# Editing a nanobody against an HTH arsR-type protein

The target is an HTH arsR-type domain-containing protein, or one domain of it: MVGTNARVAELAASLKLLGDPTRLTLLSYLKQKELCVCELVDALNVSQPAISQHLKKLRLAGIVQERKQGTWVYYSLNQQLPDYVSVILKALPDQQLPSCDNPNCCK

The starting nanobody, numbered sequentially along its chain rather than by an antibody scheme: EVQLVESGGGLVQTGDSLRLSCAASGSISGIIVSAWFRQAPGKQRELVARVPVGADPQYADFAKVRFTISRDTAKQTVYLQMSSLRPEDTAVYYCAVLYDGDEYWGQGTQVTVSS

Every structure and every effect on binding described here is a computational prediction, not a measurement.

## The binder's CDR loops

If we change the binder's V to I at position 33 in CDR1, and R to S at 50 and P to I at 52 in CDR2, do we lose affinity? Yes, predicted affinity falls. Neither design settles reliably on the target, so contacts cannot explain why. The starting sequence remains our template, the best design so far.

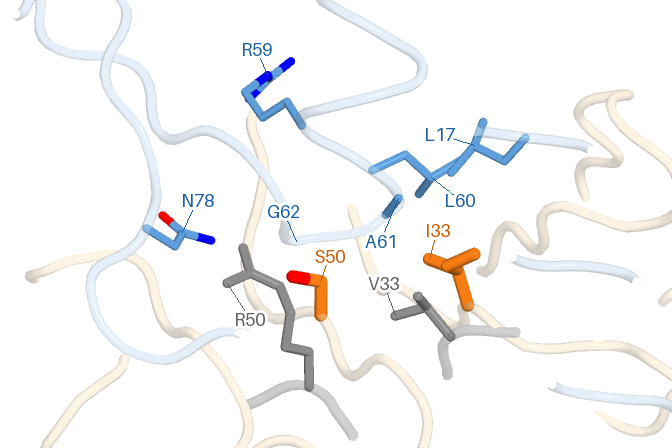
V to I at 33 and R to S at 50 near target L60 and A61, with old side chains gray, new ones orange and target residues blue. Dashes in these pictures mark polar contacts in a single prediction; the text follows the consensus of the predictions, so the two can differ.

Could V to H at position 53 and Q to D at 58 in CDR2, with L to F at 98 in CDR3, boost affinity? No, they are predicted to reduce it. The mutant's placement is as uncertain as the template's, and we discard it.

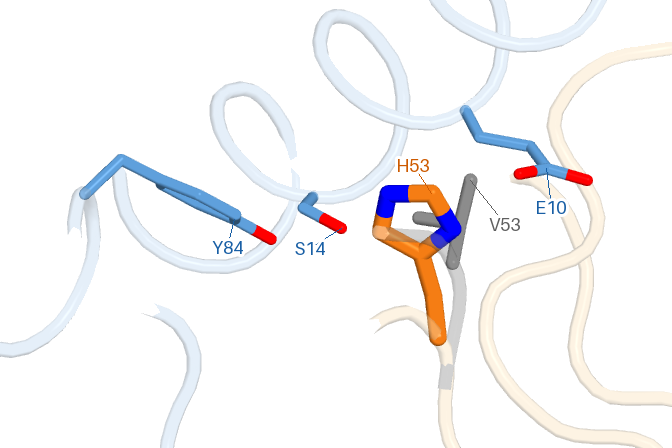
V to H at 53, with target E10, S14 and Y84.

Does a mutant with G to W at position 30 in CDR1, V to L at 53 and E to P at 103 in CDR3 bind more tightly than the template? No, less tightly, by prediction. The added hydrophobic bulk yields no dependable interface.

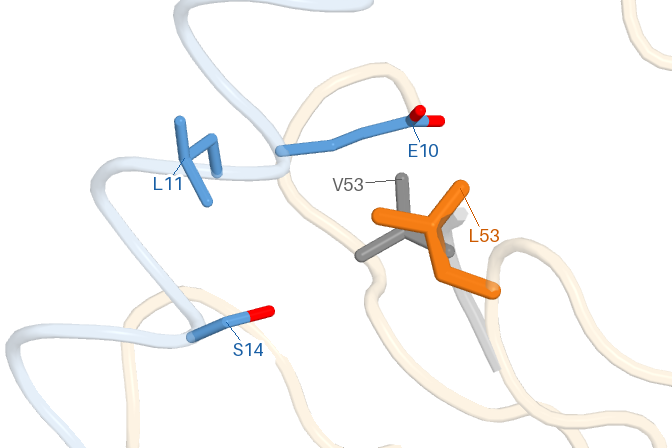
V to L at 53, with target E10, L11 and S14.

Would you keep a mutant with G to L at position 30, V to P at 33 and D to E at 100 in CDR3? Drop it; modelled binding suffers. L and P both restrict the backbone more than the residues they replace, but with no settled complex the cause is unknown.

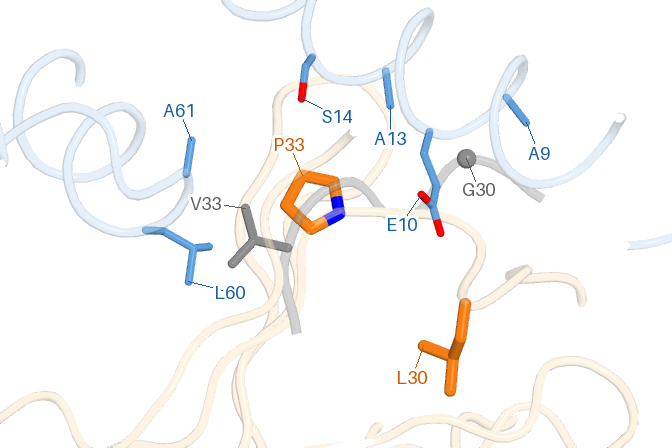
V to P at 33 and G to L at 30, with target A13, L60 and A61.

Do G to Q at position 54 and A to F at 55 in CDR2, with D to G at 100, impair binding? Yes, it is predicted to weaken. The enlarged CDR2 side chains find no reliable partners, and the template stands.

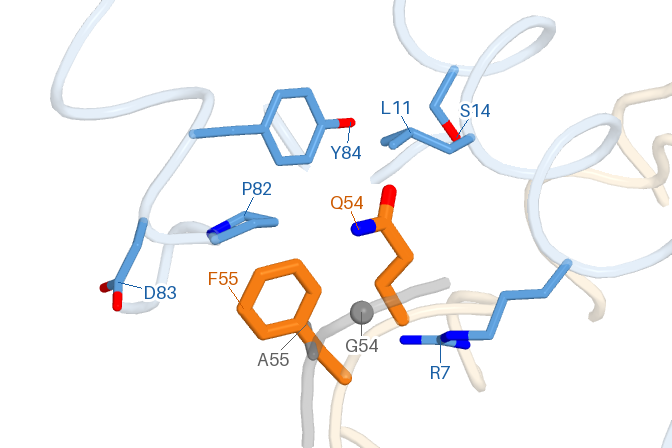
G to Q at 54 and A to F at 55, with target R7, P82 and Y84.

If we make G to L at position 54 and E to Y at 103, do we lose affinity? Yes, computed affinity drops. The binder's position is again unresolved, and neither edit is kept.

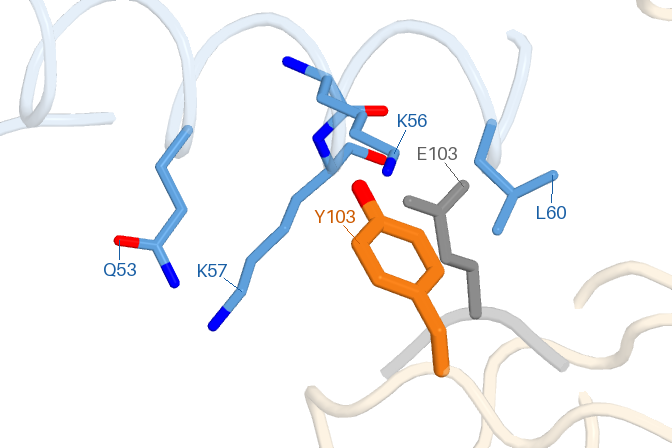
E to Y at 103, with target K56, K57 and L60.

Could V to A at position 53, D to N at 100 and G to L at 101 in CDR3 boost affinity? Yes, the predicted gain is large, and this mutant becomes the template. A well-defined complex appears. Binder A53 rests against target E10, while binder L101 meets target L17 and forms a backbone hydrogen bond with target K57. Binder N100 has no lasting contact. Pairing two leucines plausibly buries hydrophobic surface, although the credit belongs to the edits as a set.

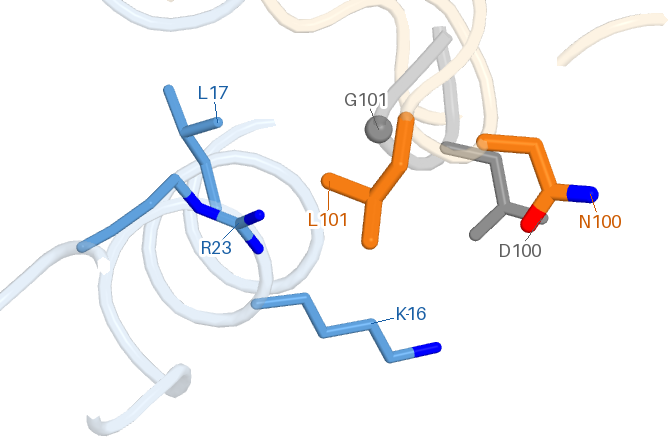
G to L at 101 and D to N at 100, with target K16, L17 and R23.

## The surface around target L17 and L60

Does a mutant with I to S at position 31 and V to S at 33, both in CDR1, bind more tightly than the template? No, far less tightly in the prediction, and its placement becomes uncertain. Binder I31 only grazes target E10, but binder V33 sits against target L60 and A61. A small polar serine probably covers that nonpolar patch poorly. We drop both edits.

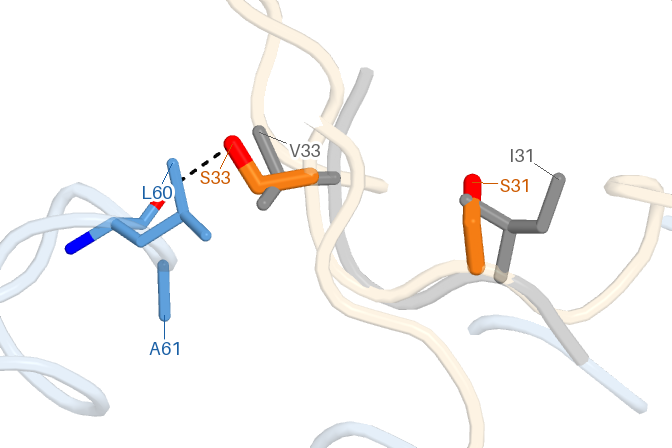
V to S at 33 and I to S at 31, with target L60 and A61.

Would you keep I to F at position 31 together with I to L at 32 in CDR1? Drop them; predicted binding suffers badly, and the defined complex is lost. In the template, binder I32 lies along target A13, S14 and L17. Leucine is the same size but branches differently, so shape may matter here. The bulky ring at 31 could equally be responsible.

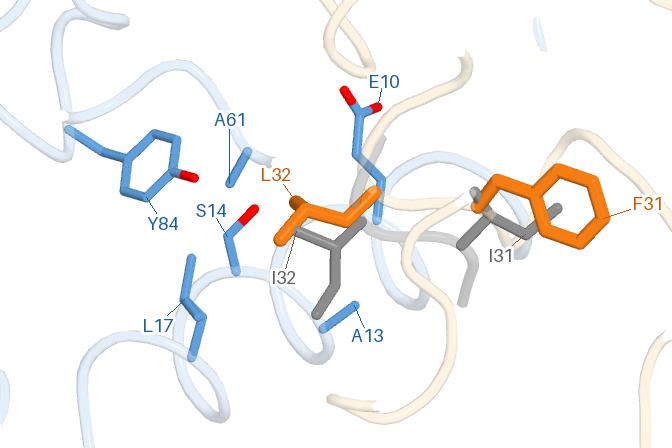
I to L at 32 and I to F at 31, with target A13, S14 and L17.

Do Q to E at position 58 and L to F at 101 impair binding? Yes, severely by prediction, leaving no trustworthy placement, so neither stays. Binder Q58 touches target Q80 and hydrogen-bonds to its backbone, and glutamate lacks glutamine's donor group. At 101, a rigid ring may fit against target L17 less well than leucine does.

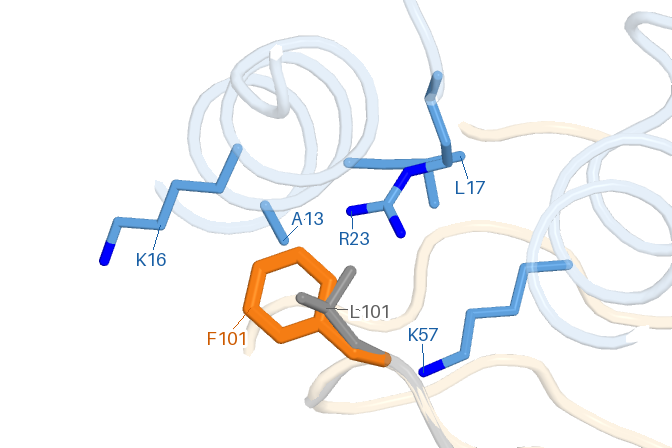
L to F at 101, with target K16, L17 and K57.

If we make L to M at position 98, do we lose affinity? No, we are predicted to gain it, and M98 enters the template. Binder L98 contacts target L17 and L60; methionine keeps both and also reaches target K57. This edit comes alone, so it earns the credit. Its flexible, unbranched chain probably adapts to the space between the leucines and the lysine's hydrocarbon stem.

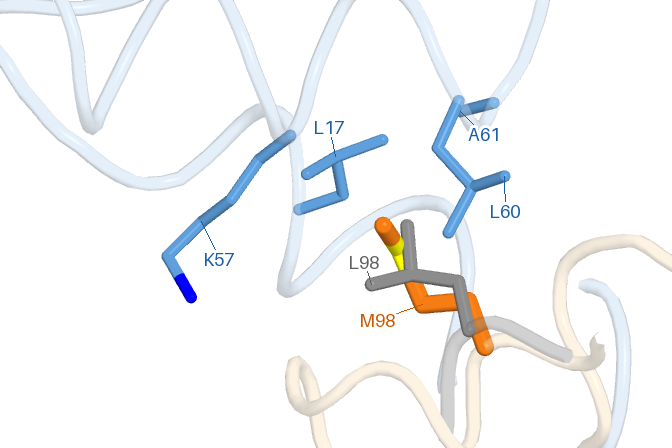
L to M at 98, with target L17, K57 and L60.

## CDR2 and the neighbouring loops

Could R to S at position 50, on its own, boost affinity? No, it is predicted to reduce it sharply, and the binder loses its settled position. Binder R50 hydrogen-bonds to the backbone of target R59 and L60 and leans on target G62. Arginine's reach and donor groups suit exposed backbone carbonyls, which serine is probably too short to meet. R50 stays.

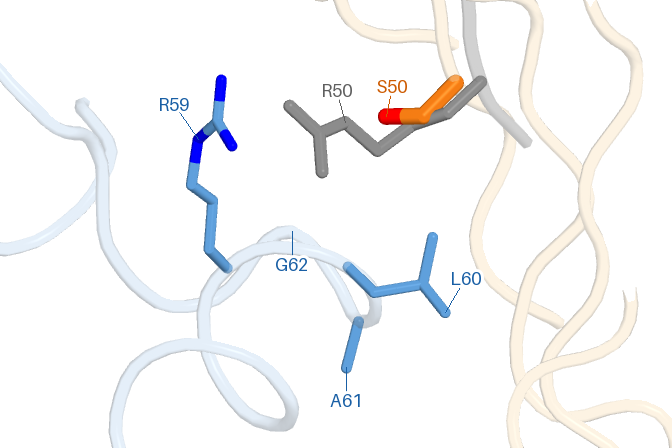
R to S at 50, with target R59, L60 and G62.

Does a mutant with G to F at position 54, A to G at 55 and D to N at 56, all in CDR2, bind more tightly than the template? Yes, more tightly by prediction, so it becomes the template. Where binder G54 only brushes target E10, F54 nestles against target R7, E10, L11 and Y84, plausibly burying nonpolar surface. Binder A53 also gains a backbone hydrogen bond with target R7.

The gain survives some losses. Binder position 55 loosens its contact with target P82, binder M98 leaves target L17, and framework Q44 loses a hydrogen bond to target K68. Binder position 56 has no regular partner before or after. F54 is the likeliest contributor, though it is not tested alone.

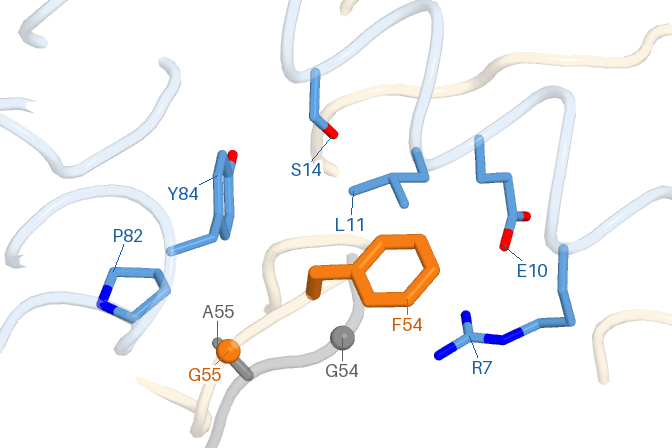
G to F at 54 and A to G at 55, with target R7, L11, P82 and Y84.

Would you keep P to R at position 52, with L to F at 101 and D to M at 102 in CDR3? Drop them; expected binding falls steeply, and no reliable complex remains. Binder P52 and D102 make only glancing contact with target A61 and K57, respectively. F101 again accompanies a large loss, which suggests a poor fit beside target L17 without proving it.

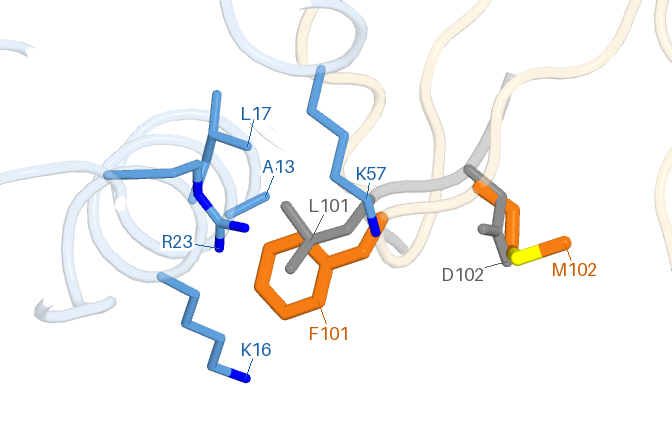
L to F at 101 and D to M at 102, with target L17 and K57.

Do S to G at position 29 in CDR1, R to Y at 50 and M to V at 98 impair binding? Yes, greatly in the model, which can no longer place the binder with confidence. Binder S29 just skims target A9, so the other edits are stronger suspects. Tyrosine probably cannot reproduce R50's hydrogen bonds, and valine may be too short to span target K57 and L60. The template is unchanged.

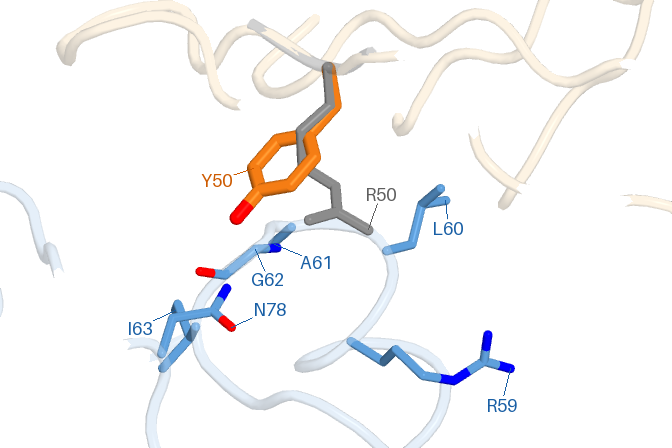
R to Y at 50, laid over the template's pose, with target R59, L60 and G62.

If we make I to Y at position 32, F to R at 54 and L to D at 101, do we lose affinity? Yes, predicted affinity plunges, and the placement becomes doubtful. Three hydrophobic contact residues change at once. Tyrosine may crowd target A13 and L17, arginine would bring positive charge near target R7, and aspartate would put a charge against target L17. We keep none of them.

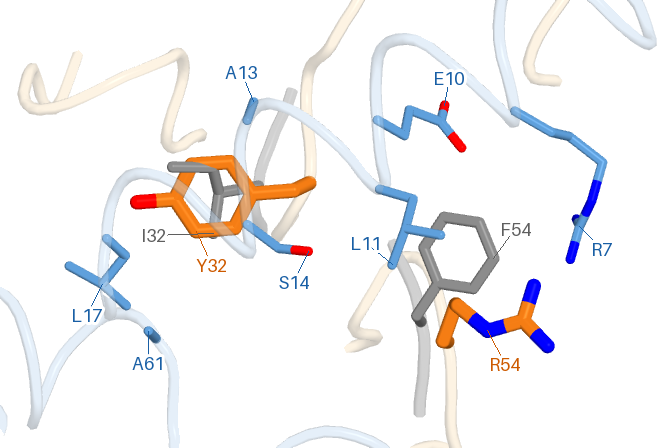
I to Y at 32 and F to R at 54, with target R7, L11, A13 and L17.

## In and around the contact patches

Could S to M at position 34 in CDR1 and Y to R at 99 in CDR3 boost affinity? Yes, they are predicted to, and both join the template. Neither position holds a steady target contact before or after, although binder Q44 regains its hydrogen bond to target K68. The edits may help arrange the loops, but their own contacts do not explain the gain.

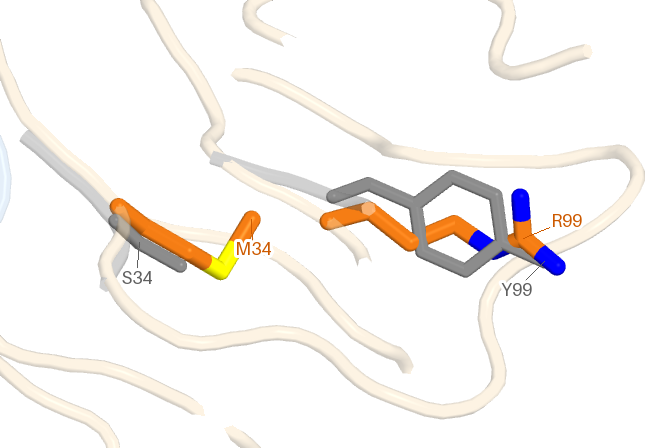
S to M at 34 and Y to R at 99, with no target residue close enough to be drawn.

Does a mutant with F to W at position 54, M to W at 98 and N to M at 100 bind more tightly than the template? No, it is predicted to bind far less tightly, and we discard it. Binder W54 keeps target R7, E10 and L11 and adds a hydrogen bond to R7's backbone, but loses target Y84. Binder W98 keeps target L60 but loses K57, and position 100 gives up a faint contact with target A13.

The losses spread further: binder I32 leaves target L17, and binder V33 and E103 leave target L60. The large tryptophans may be propping the surfaces apart, at a cost that a new hydrogen bond does not repay.

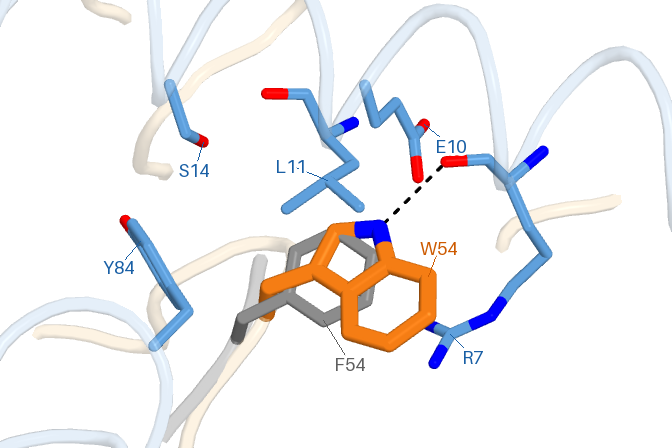
F to W at 54, with target R7, E10, L11 and Y84.

Would you keep G to N at position 30, I to R at 31 and F to N at 54? Drop them; computed binding suffers heavily, and the complex loses definition. Binder G30 lightly touches target A9, E10 and A13, and binder I31 grazes target E10, so larger side chains may lack room there. Asparagine at 54 also removes the ring that covers target L11 and Y84, probably a costly loss.

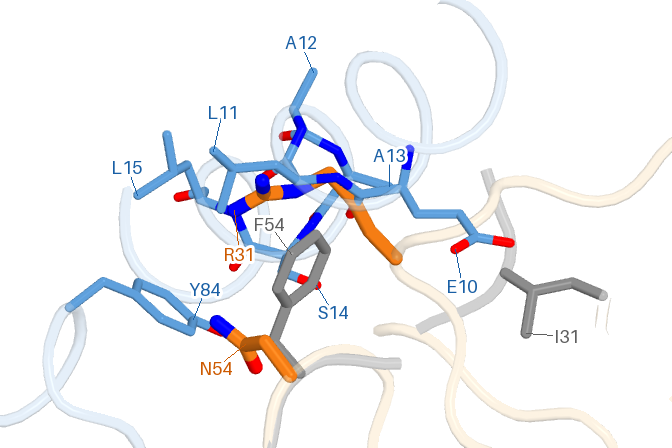
F to N at 54 and I to R at 31, laid over the template's pose, with target E10, L11 and Y84.

## What this target wants

The best design is the template that took up M34 and R99, with a confidently modelled interface and far better predicted binding than the start: EVQLVESGGGLVQTGDSLRLSCAASGSISGIIVMAWFRQAPGKQRELVARVPAFGNPQYADFAKVRFTISRDTAKQTVYLQMSSLRPEDTAVYYCAVMRNLDEYWGQGTQVTVSS

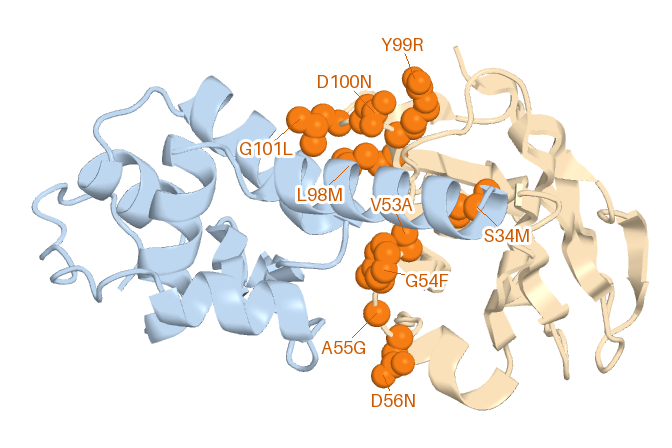
The final complex, with the target pale blue, the binder pale orange and side chains that differ from the start as orange spheres.

The predictions favor well-fitted hydrophobic side chains against the target's helices. Binder I32 covers target A13, S14 and L17, while binder V33 and framework F37 meet target L60. Flexible M98 spans target K57 and L60, and binder L101 lies against target K16 and L17. In CDR2, a small A53 beside an aromatic F54 suits the patch around target R7, E10, L11 and Y84.

They also favor specific polar partners around those patches, most clearly a long hydrogen-bond donor at binder position 50 for the backbone of target R59 and L60. Binder Q58 hydrogen-bonds to target G62 and N78, and binder E103 forms a salt bridge with target K56. In the framework, Q44 bonds to target K68, and Q76 and R71 engage target E10, although R71 also sits near the like charge of target R7.

The predictions argue against replacing the binder's R50, putting polar or charged residues at its hydrophobic contacts, and introducing tryptophan at 54 and 98 or phenylalanine at 101. Only the edits at 50 and 98 include one tested alone, so the other preferences are inferred from combinations.